Mutations in a nanobody designed against YhfK

The target was the putative sugar epimerase YhfK from Bacillaceae.

Target sequence: MNYTILHPGGLLNEPGTGKIKAADYVVRDTIPREDVAQTAVAALNEEKTYHRAFDLVTGETEIKEALKNI

Starting nanobody sequence: QVQLVESGGGLVQPGGSLRLSCAASRSISSFDFMGWYRQAPGKERESVASHVFDDIILYADSVKGRFTISRDNAKNTVYLQMNSLKPEDTAVYYCTTLRSFILSASWGQGTQVTVSS

Backbone model:
């Protein structure tokens, strides 16, 4: 069973930026719900996230690139 | 863990329509996330349509306006209505559903969609 656990920061009802910071630990911050949704969709298809748990907040890296470098 | 079975694929001519179904082994009313993905031979699997949280629907740019994701909780079934099909939509289509932020990457066998004249 391959699984990924997401720990998003504070959720916002703002338009998504398409850019996140994802790591084992991030400084507490916020993230639009749309970016969390896009991250979940991308993570299902990204093997680098399997069996991982990580934090995510708004950042400066494209979602798919951030997940590949997790 | 819920088990999902995709069906409804087939051979169709360009411009045609198909409706894919994803039957769940248990109720899907407790799921936060639903998604359809596809994989063509020699290509990476890509997201097609997703229903995330109770109000966010995401589509790949290549299918916007042509595909619609929906669900029928009474039948424990999630659907993908595919209209105006193109040869580049040819792929094996997979569905998944998720609870909370615990994401599963288990993939079934899928249902084949072939768009060819």
């Amino acid at each position: 069973m391959n699984y990924t656990i997401l720990h998003p920061g504070g959720l916002l009802n703002e338009p998504g930026t398409g850019k996140i910071k994802a790591a084992d630990y991030v400084v507490r911050d916020t993230i639009p719900r749309e970016d969390v949704a896009q991250t979940a969709v991308a993570a299902l298809n990204e093997e680098k996230t399997y069996h991982r748990a990580f934090d995510l907040v708004t950042g400066e890296t494209e979602i798919k690139e951030a997940l590949k470098n997790i | 863990q819920v088990q999902l079975v995709e069906s409804g694929g087939g051979l169709v001519q360009p411009g045609g329509s198909l409706r894919l179904s994803c039957a769940a082994s248990r109720s899907i009313s407790s799921f936060d996330f639903m998604g359809w993905y596809r994989q063509a031979p020699g290509k990476e699997r890509e997201s097609v349509a997703s229903h995330v949280f109770d109000d966010i629907i995401l589509y790949a740019d290549s299918v916007k306006g042509r595909f619609t994701i929906s669900r029928d909780n009474a039948k424990n079934t999630v659907y993908l209505q595919m209209n105006s099909l193109k040869p580049e939509d040819t792929a094996v289509y997979y569905c998944t559903t998720l609870r909370s932020f615990i994401l599963s990457a288990s993939w079934g066998q899928g249902t084949q969609v072939t768009v060819s004249s």

All structures and binding effects described here were predicted by computation; none was measured experimentally.

The first mutant changed L to F at position 98 and S to A at position 104, both in CDR3. L98 had contacted target L44, while S104 had grazed target N2, Y3 and L44. The predicted effect was positive, and this mutant became the incumbent. F98 reached target A40 as well as L44, whereas A104 stayed peripheral. The larger ring may have covered the hydrophobic helix face better, although neither mutation was tested alone.

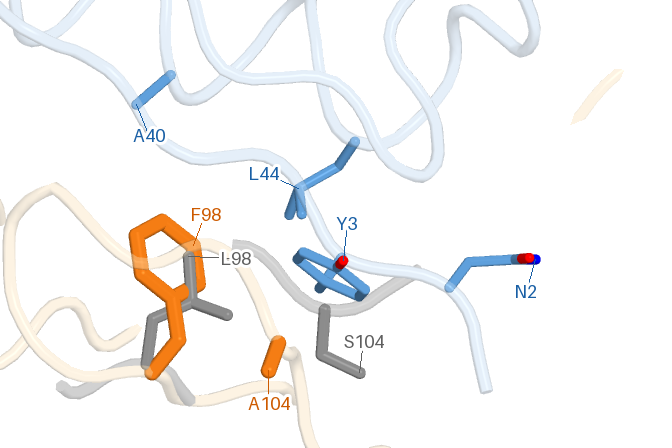
L to F at position 98 and S to A at position 104 (old side chains gray, new orange), with target N2, Y3, A40 and L44 (blue). Only one of the repeated predictions is pictured each time, with dashes for its possible hydrogen bonds; only those that persist from model to model count as bonds in the text.

Next came F to Y at position 101 and L to Y at position 103. These CDR3 residues had formed backbone hydrogen bonds with target L6 and T4, respectively; F101 also touched target P8 and V36, and L103 target T4, L6 and A40. The pair was predicted to weaken binding. Y103 kept those contacts, but Y101 lost its hydrogen bond and packing, suggesting that added hydroxyls suited this largely nonpolar surface poorly.

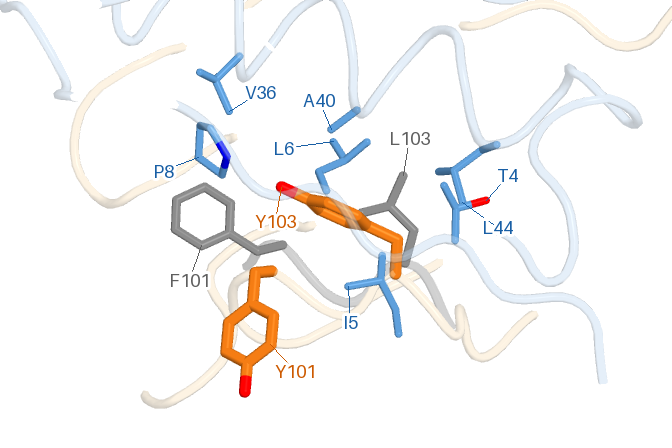
F to Y at position 101 and L to Y at position 103, with target T4, L6, P8 and A40.

F to I at position 33, in CDR1, was combined with F to L at position 101. F33 had rested against target V41, and F101 against target P8 and V36. The predicted effect was negative. I33 only brushed target A40, while L101 kept the backbone bond and touched target L6 and P8. Losing either ring could have been responsible.

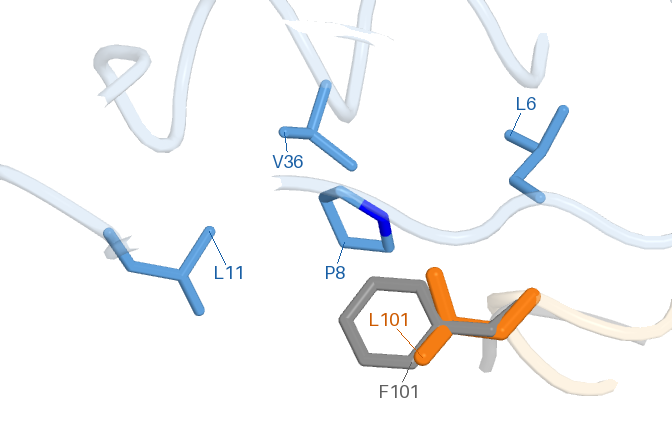
F to L at position 101, with target L6, P8, L11 and V36.

Another mutant changed I to R at position 56, in CDR2, and I to G at position 102, in CDR3. I56 had contacted target R33 and E34; I102 had skimmed target T4. Binding was predicted to weaken greatly, and the nanobody could not be placed reliably. Charge repulsion near target R33 or a more flexible CDR3 were possible causes.

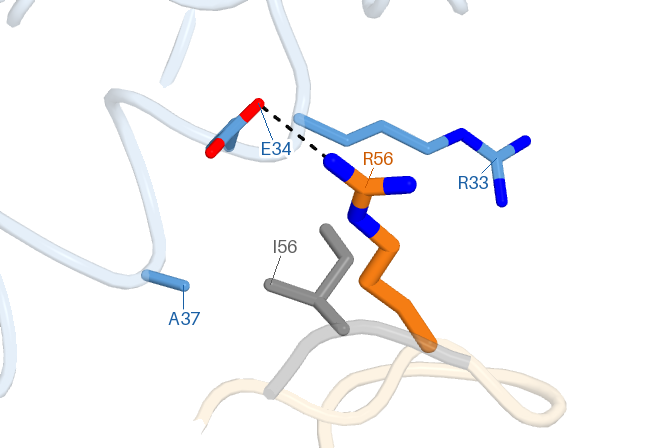
I to R at position 56, with target R33, E34 and A37.

F to W at position 33 enlarged the ring that lay against target V41. Predicted binding was essentially unchanged, and the incumbent stayed. W33 touched target A40 instead, and binder W107 lost contact with target L44, so gains and losses may have cancelled.

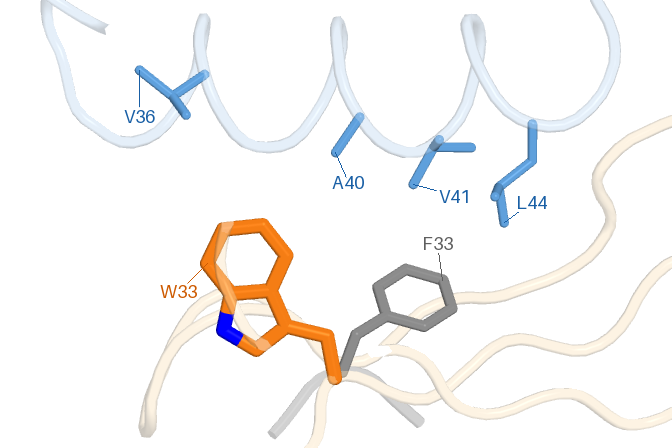
F to W at position 33, with target A40, V41 and L44.

F to L at position 101 was then tested alone, removing the ring beside target P8 and V36. The predicted effect was neutral, and F101 was retained. Leucine preserved the backbone bond and contacted target L6 and P8, apparently an adequate hydrophobic substitute. This implicated isoleucine at position 33 in the earlier double mutant.

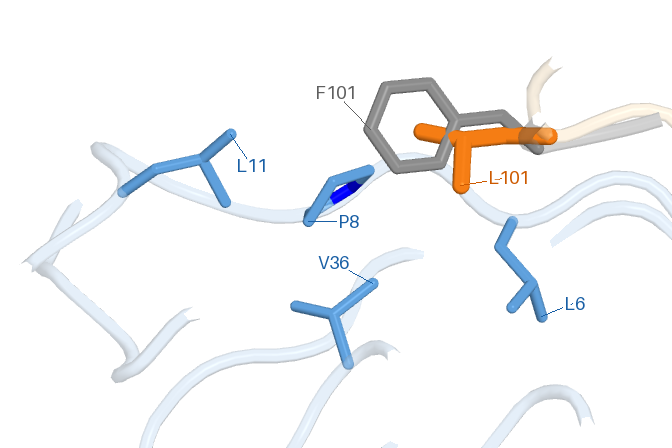
F to L at position 101, with target L6, P8, L11 and V36.

Two CDR2 mutations followed: F to Y at position 53 and L to V at position 58. F53 had touched target R33, V36 and A37, and L58 target A37 and Q38. Together they were predicted to weaken binding. Y53 retained only target R33 and V58 only target Q38, while binder A105 and W107 parted from target L44. Thinner packing along the helix was a plausible cause.

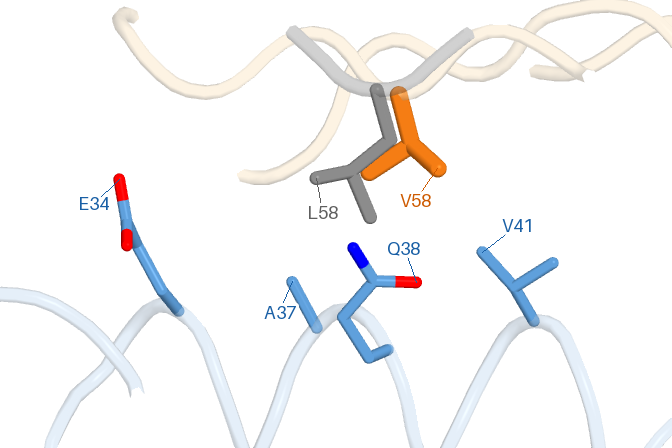
L to V at position 58, with target A37, Q38 and V41.

In CDR3, S to G at position 100 accompanied I to Y at position 102. S100 had lacked a consistent partner, and I102 had scarcely reached target T4. This mutant was predicted to strengthen binding and became the incumbent. Y102 lay against target Y3 and I5, while G100 remained unengaged. The new aromatic packing offered a likely explanation, though glycine could also have eased the loop's conformation.

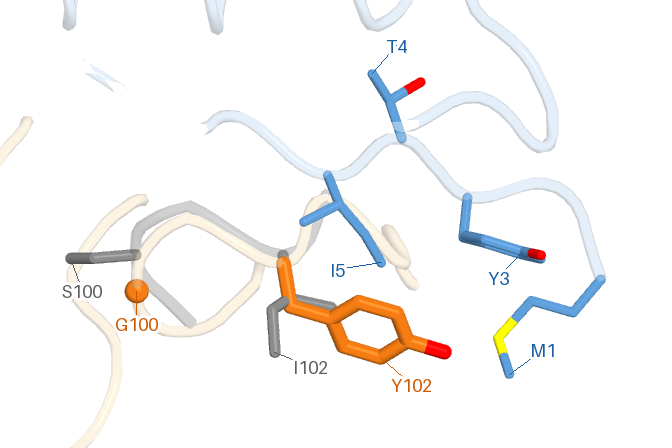
S to G at position 100 and I to Y at position 102, with target Y3, T4 and I5.

On its own, L to V at position 58 shortened the side chain touching target A37 and Q38. Little changed in predicted binding, and L58 was kept. Valine contacted target Q38 and V41, seemingly an even trade, which pointed to Y53 as the likelier liability in the earlier pair.

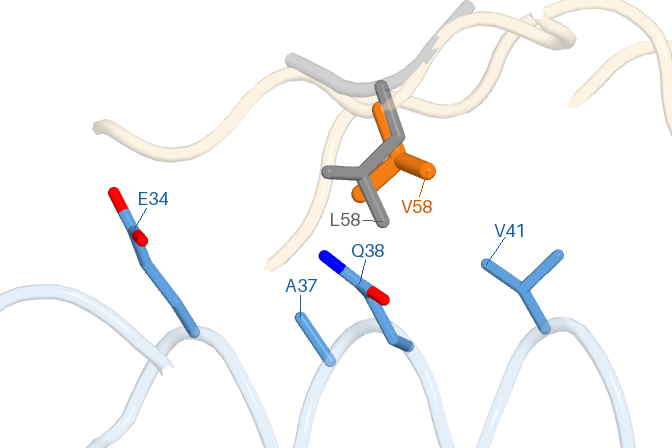
L to V at position 58, with target A37, Q38 and V41.

D to W at position 55 replaced a CDR2 residue that had formed a salt bridge with target R33. The predicted effect was positive, giving a new incumbent. W55 spread across target L11, R33 and V36, although binder F53 and I56 lost contact with that arginine. Burying a broad nonpolar surface probably outweighed the salt bridge, a kind of interaction that often contributes little when exposed to water.

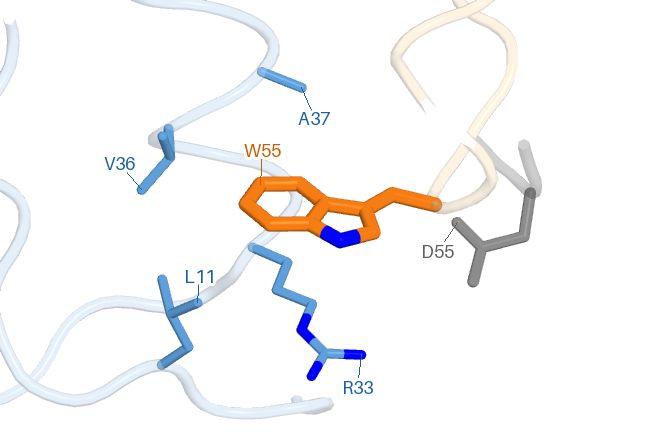
D to W at position 55, with target L11, R33 and V36.

The next mutant carried I to T at position 56 and F to V at position 101. In the incumbent, I56 touched target E34, and F101 target L6 and P8. The predicted effect was strongly negative. T56 merely grazed target A37, and V101 held target L6 but lost P8. Binder R45 also lost its hydrogen bond to target L44. Both smaller side chains may have left surface uncovered.

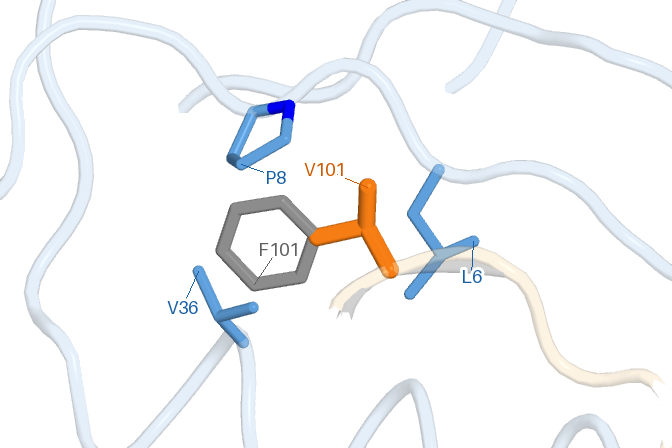
F to V at position 101, with target L6, P8 and V36.

L to Y at position 103, now alone, altered a residue nestled among target T4, L6, A40 and L44. It was predicted to weaken binding sharply. Tyrosine kept the backbone bond and contact with target T4 but lost the other partners. The site between strand and helix appeared ill suited to a bulky ring with a polar tip.

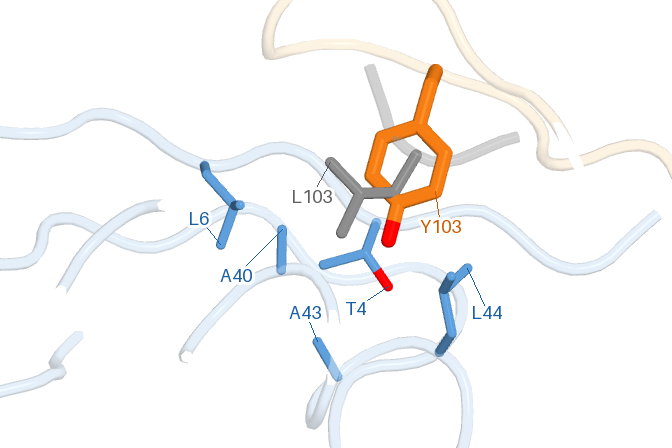
L to Y at position 103, with target T4, L6, A40 and L44.

F to Y at position 98 was paired with L to Q at position 103. Both original residues had contacted target L44, with L103 also reaching target T4, L6 and A40. A large negative effect was predicted, and the nanobody shifted. Y98 gained a hydrogen bond to the backbone of target T4, but Q103 lost its own and largely disengaged. A polar amide at this hydrophobic site was the suspected, though not isolated, cause.

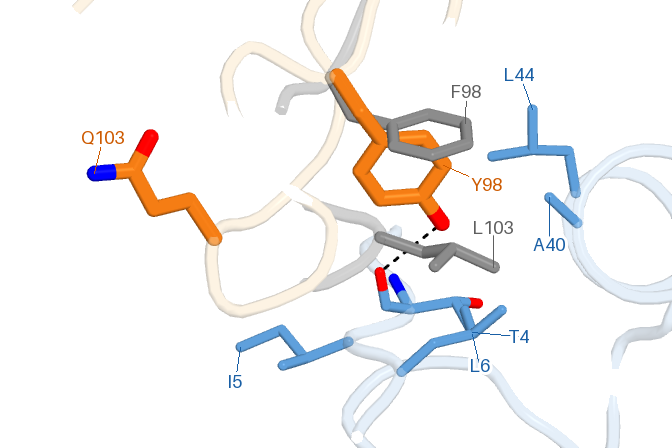
F to Y at position 98 and L to Q at position 103, with target T4, L6, A40 and L44 and the old binder superimposed on the new pose.

F to L at position 101 and L to F at position 103 exchanged two side chains. F101 had touched target L6 and P8, and L103 target T4, L6, A40 and L44. The swap was predicted to weaken binding greatly. Both backbone bonds survived, but F103 lost target A40 and binder A105 lost target L44. Since L101 had been tolerated earlier, a poorly fitting ring at position 103 seemed the likelier cause.

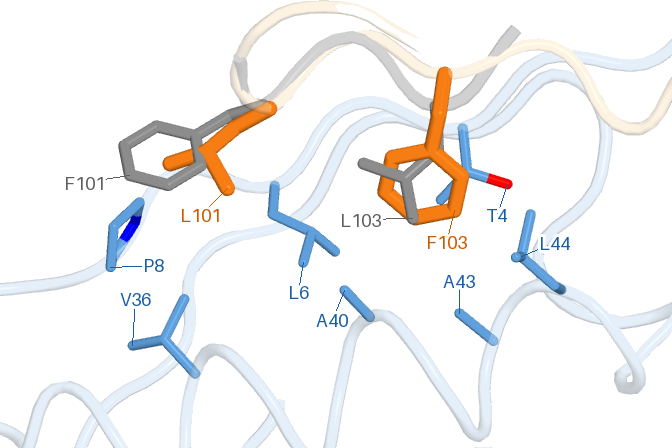
F to L at position 101 and L to F at position 103, with target L6, P8, A40 and L44.

L to R at position 58 was also tried with F to L at position 101. L58 had contacted target A37 and Q38, and F101 target L6 and P8. The predicted effect was severely negative, and no dependable binding arrangement emerged. Given the earlier tolerance of L101, suspicion fell on the long, charged arginine, placed where leucine and valine had both fitted.

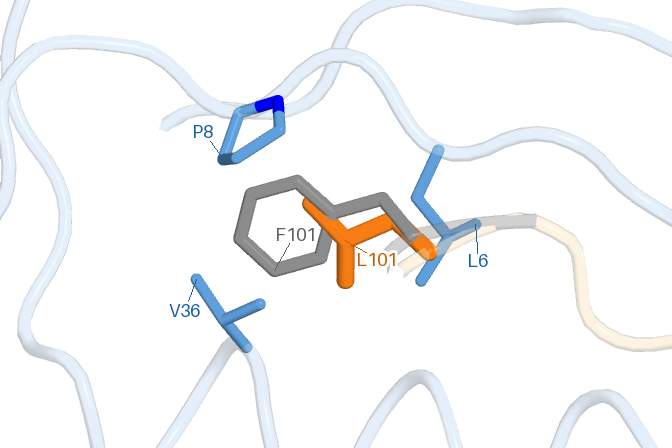
F to L at position 101, with target L6, P8 and V36.

A further mutant changed F to W at position 101 and Y to I at position 102. F101 had lain against target L6 and P8, and Y102 against target Y3 and I5. Binding was predicted to weaken markedly. W101 kept its contacts and added target V36, but I102 only skimmed target T4 and I5, and binder R45 lost its bond to target L44. Losing the tyrosine packing probably mattered, although crowding by tryptophan could not be excluded.

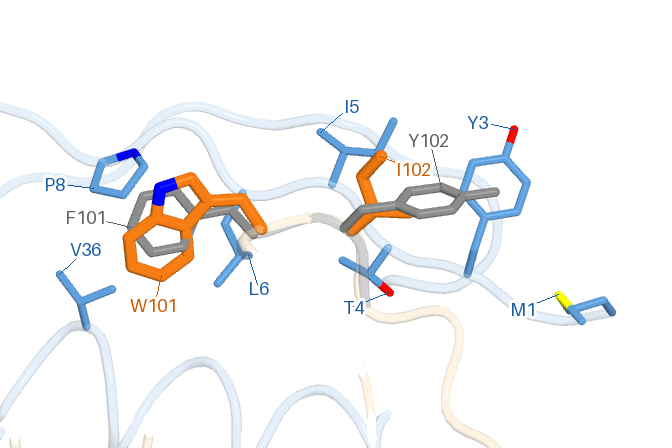
F to W at position 101 and Y to I at position 102, with target Y3, I5, L6, P8 and V36.

The best design therefore carried W55, F98, G100, Y102 and A104, a combination predicted to strengthen binding greatly over the starting nanobody, with a confidently modelled interface.

Final sequence: QVQLVESGGGLVQPGGSLRLSCAASRSISSFDFMGWYRQAPGKERESVASHVFDWIILYADSVKGRFTISRDNAKNTVYLQMNSLKPEDTAVYYCTTFRGFYLAASWGQGTQVTVSS

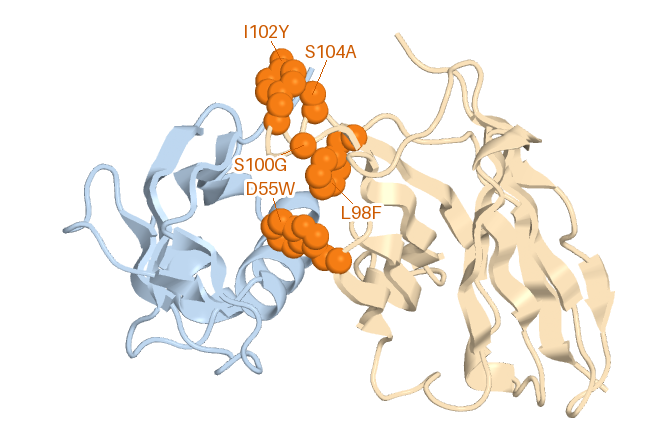
The final complex, with the target pale blue, the binder pale orange and the mutated side chains as orange spheres.

Overall, the predictions favored hydrophobic coverage of the target helix from R33 to N45, together with CDR3 backbone bonds from positions 101 and 103 to target L6 and T4. In the binder, they favored leucine at 103, phenylalanine or leucine at 101, tryptophan at 55, an aromatic residue at 33 and leucine or valine at 58. F53, I56, F98 and Y102 were also preferred, though only on evidence from paired mutations. Framework Y37 and R45, never mutated, supplied hydrogen bonds at the end of the helix. The predictions argued most clearly against tyrosine at 103 and, less directly, against phenylalanine or glutamine there, arginine at 56 or 58, and tyrosine or valine at 101.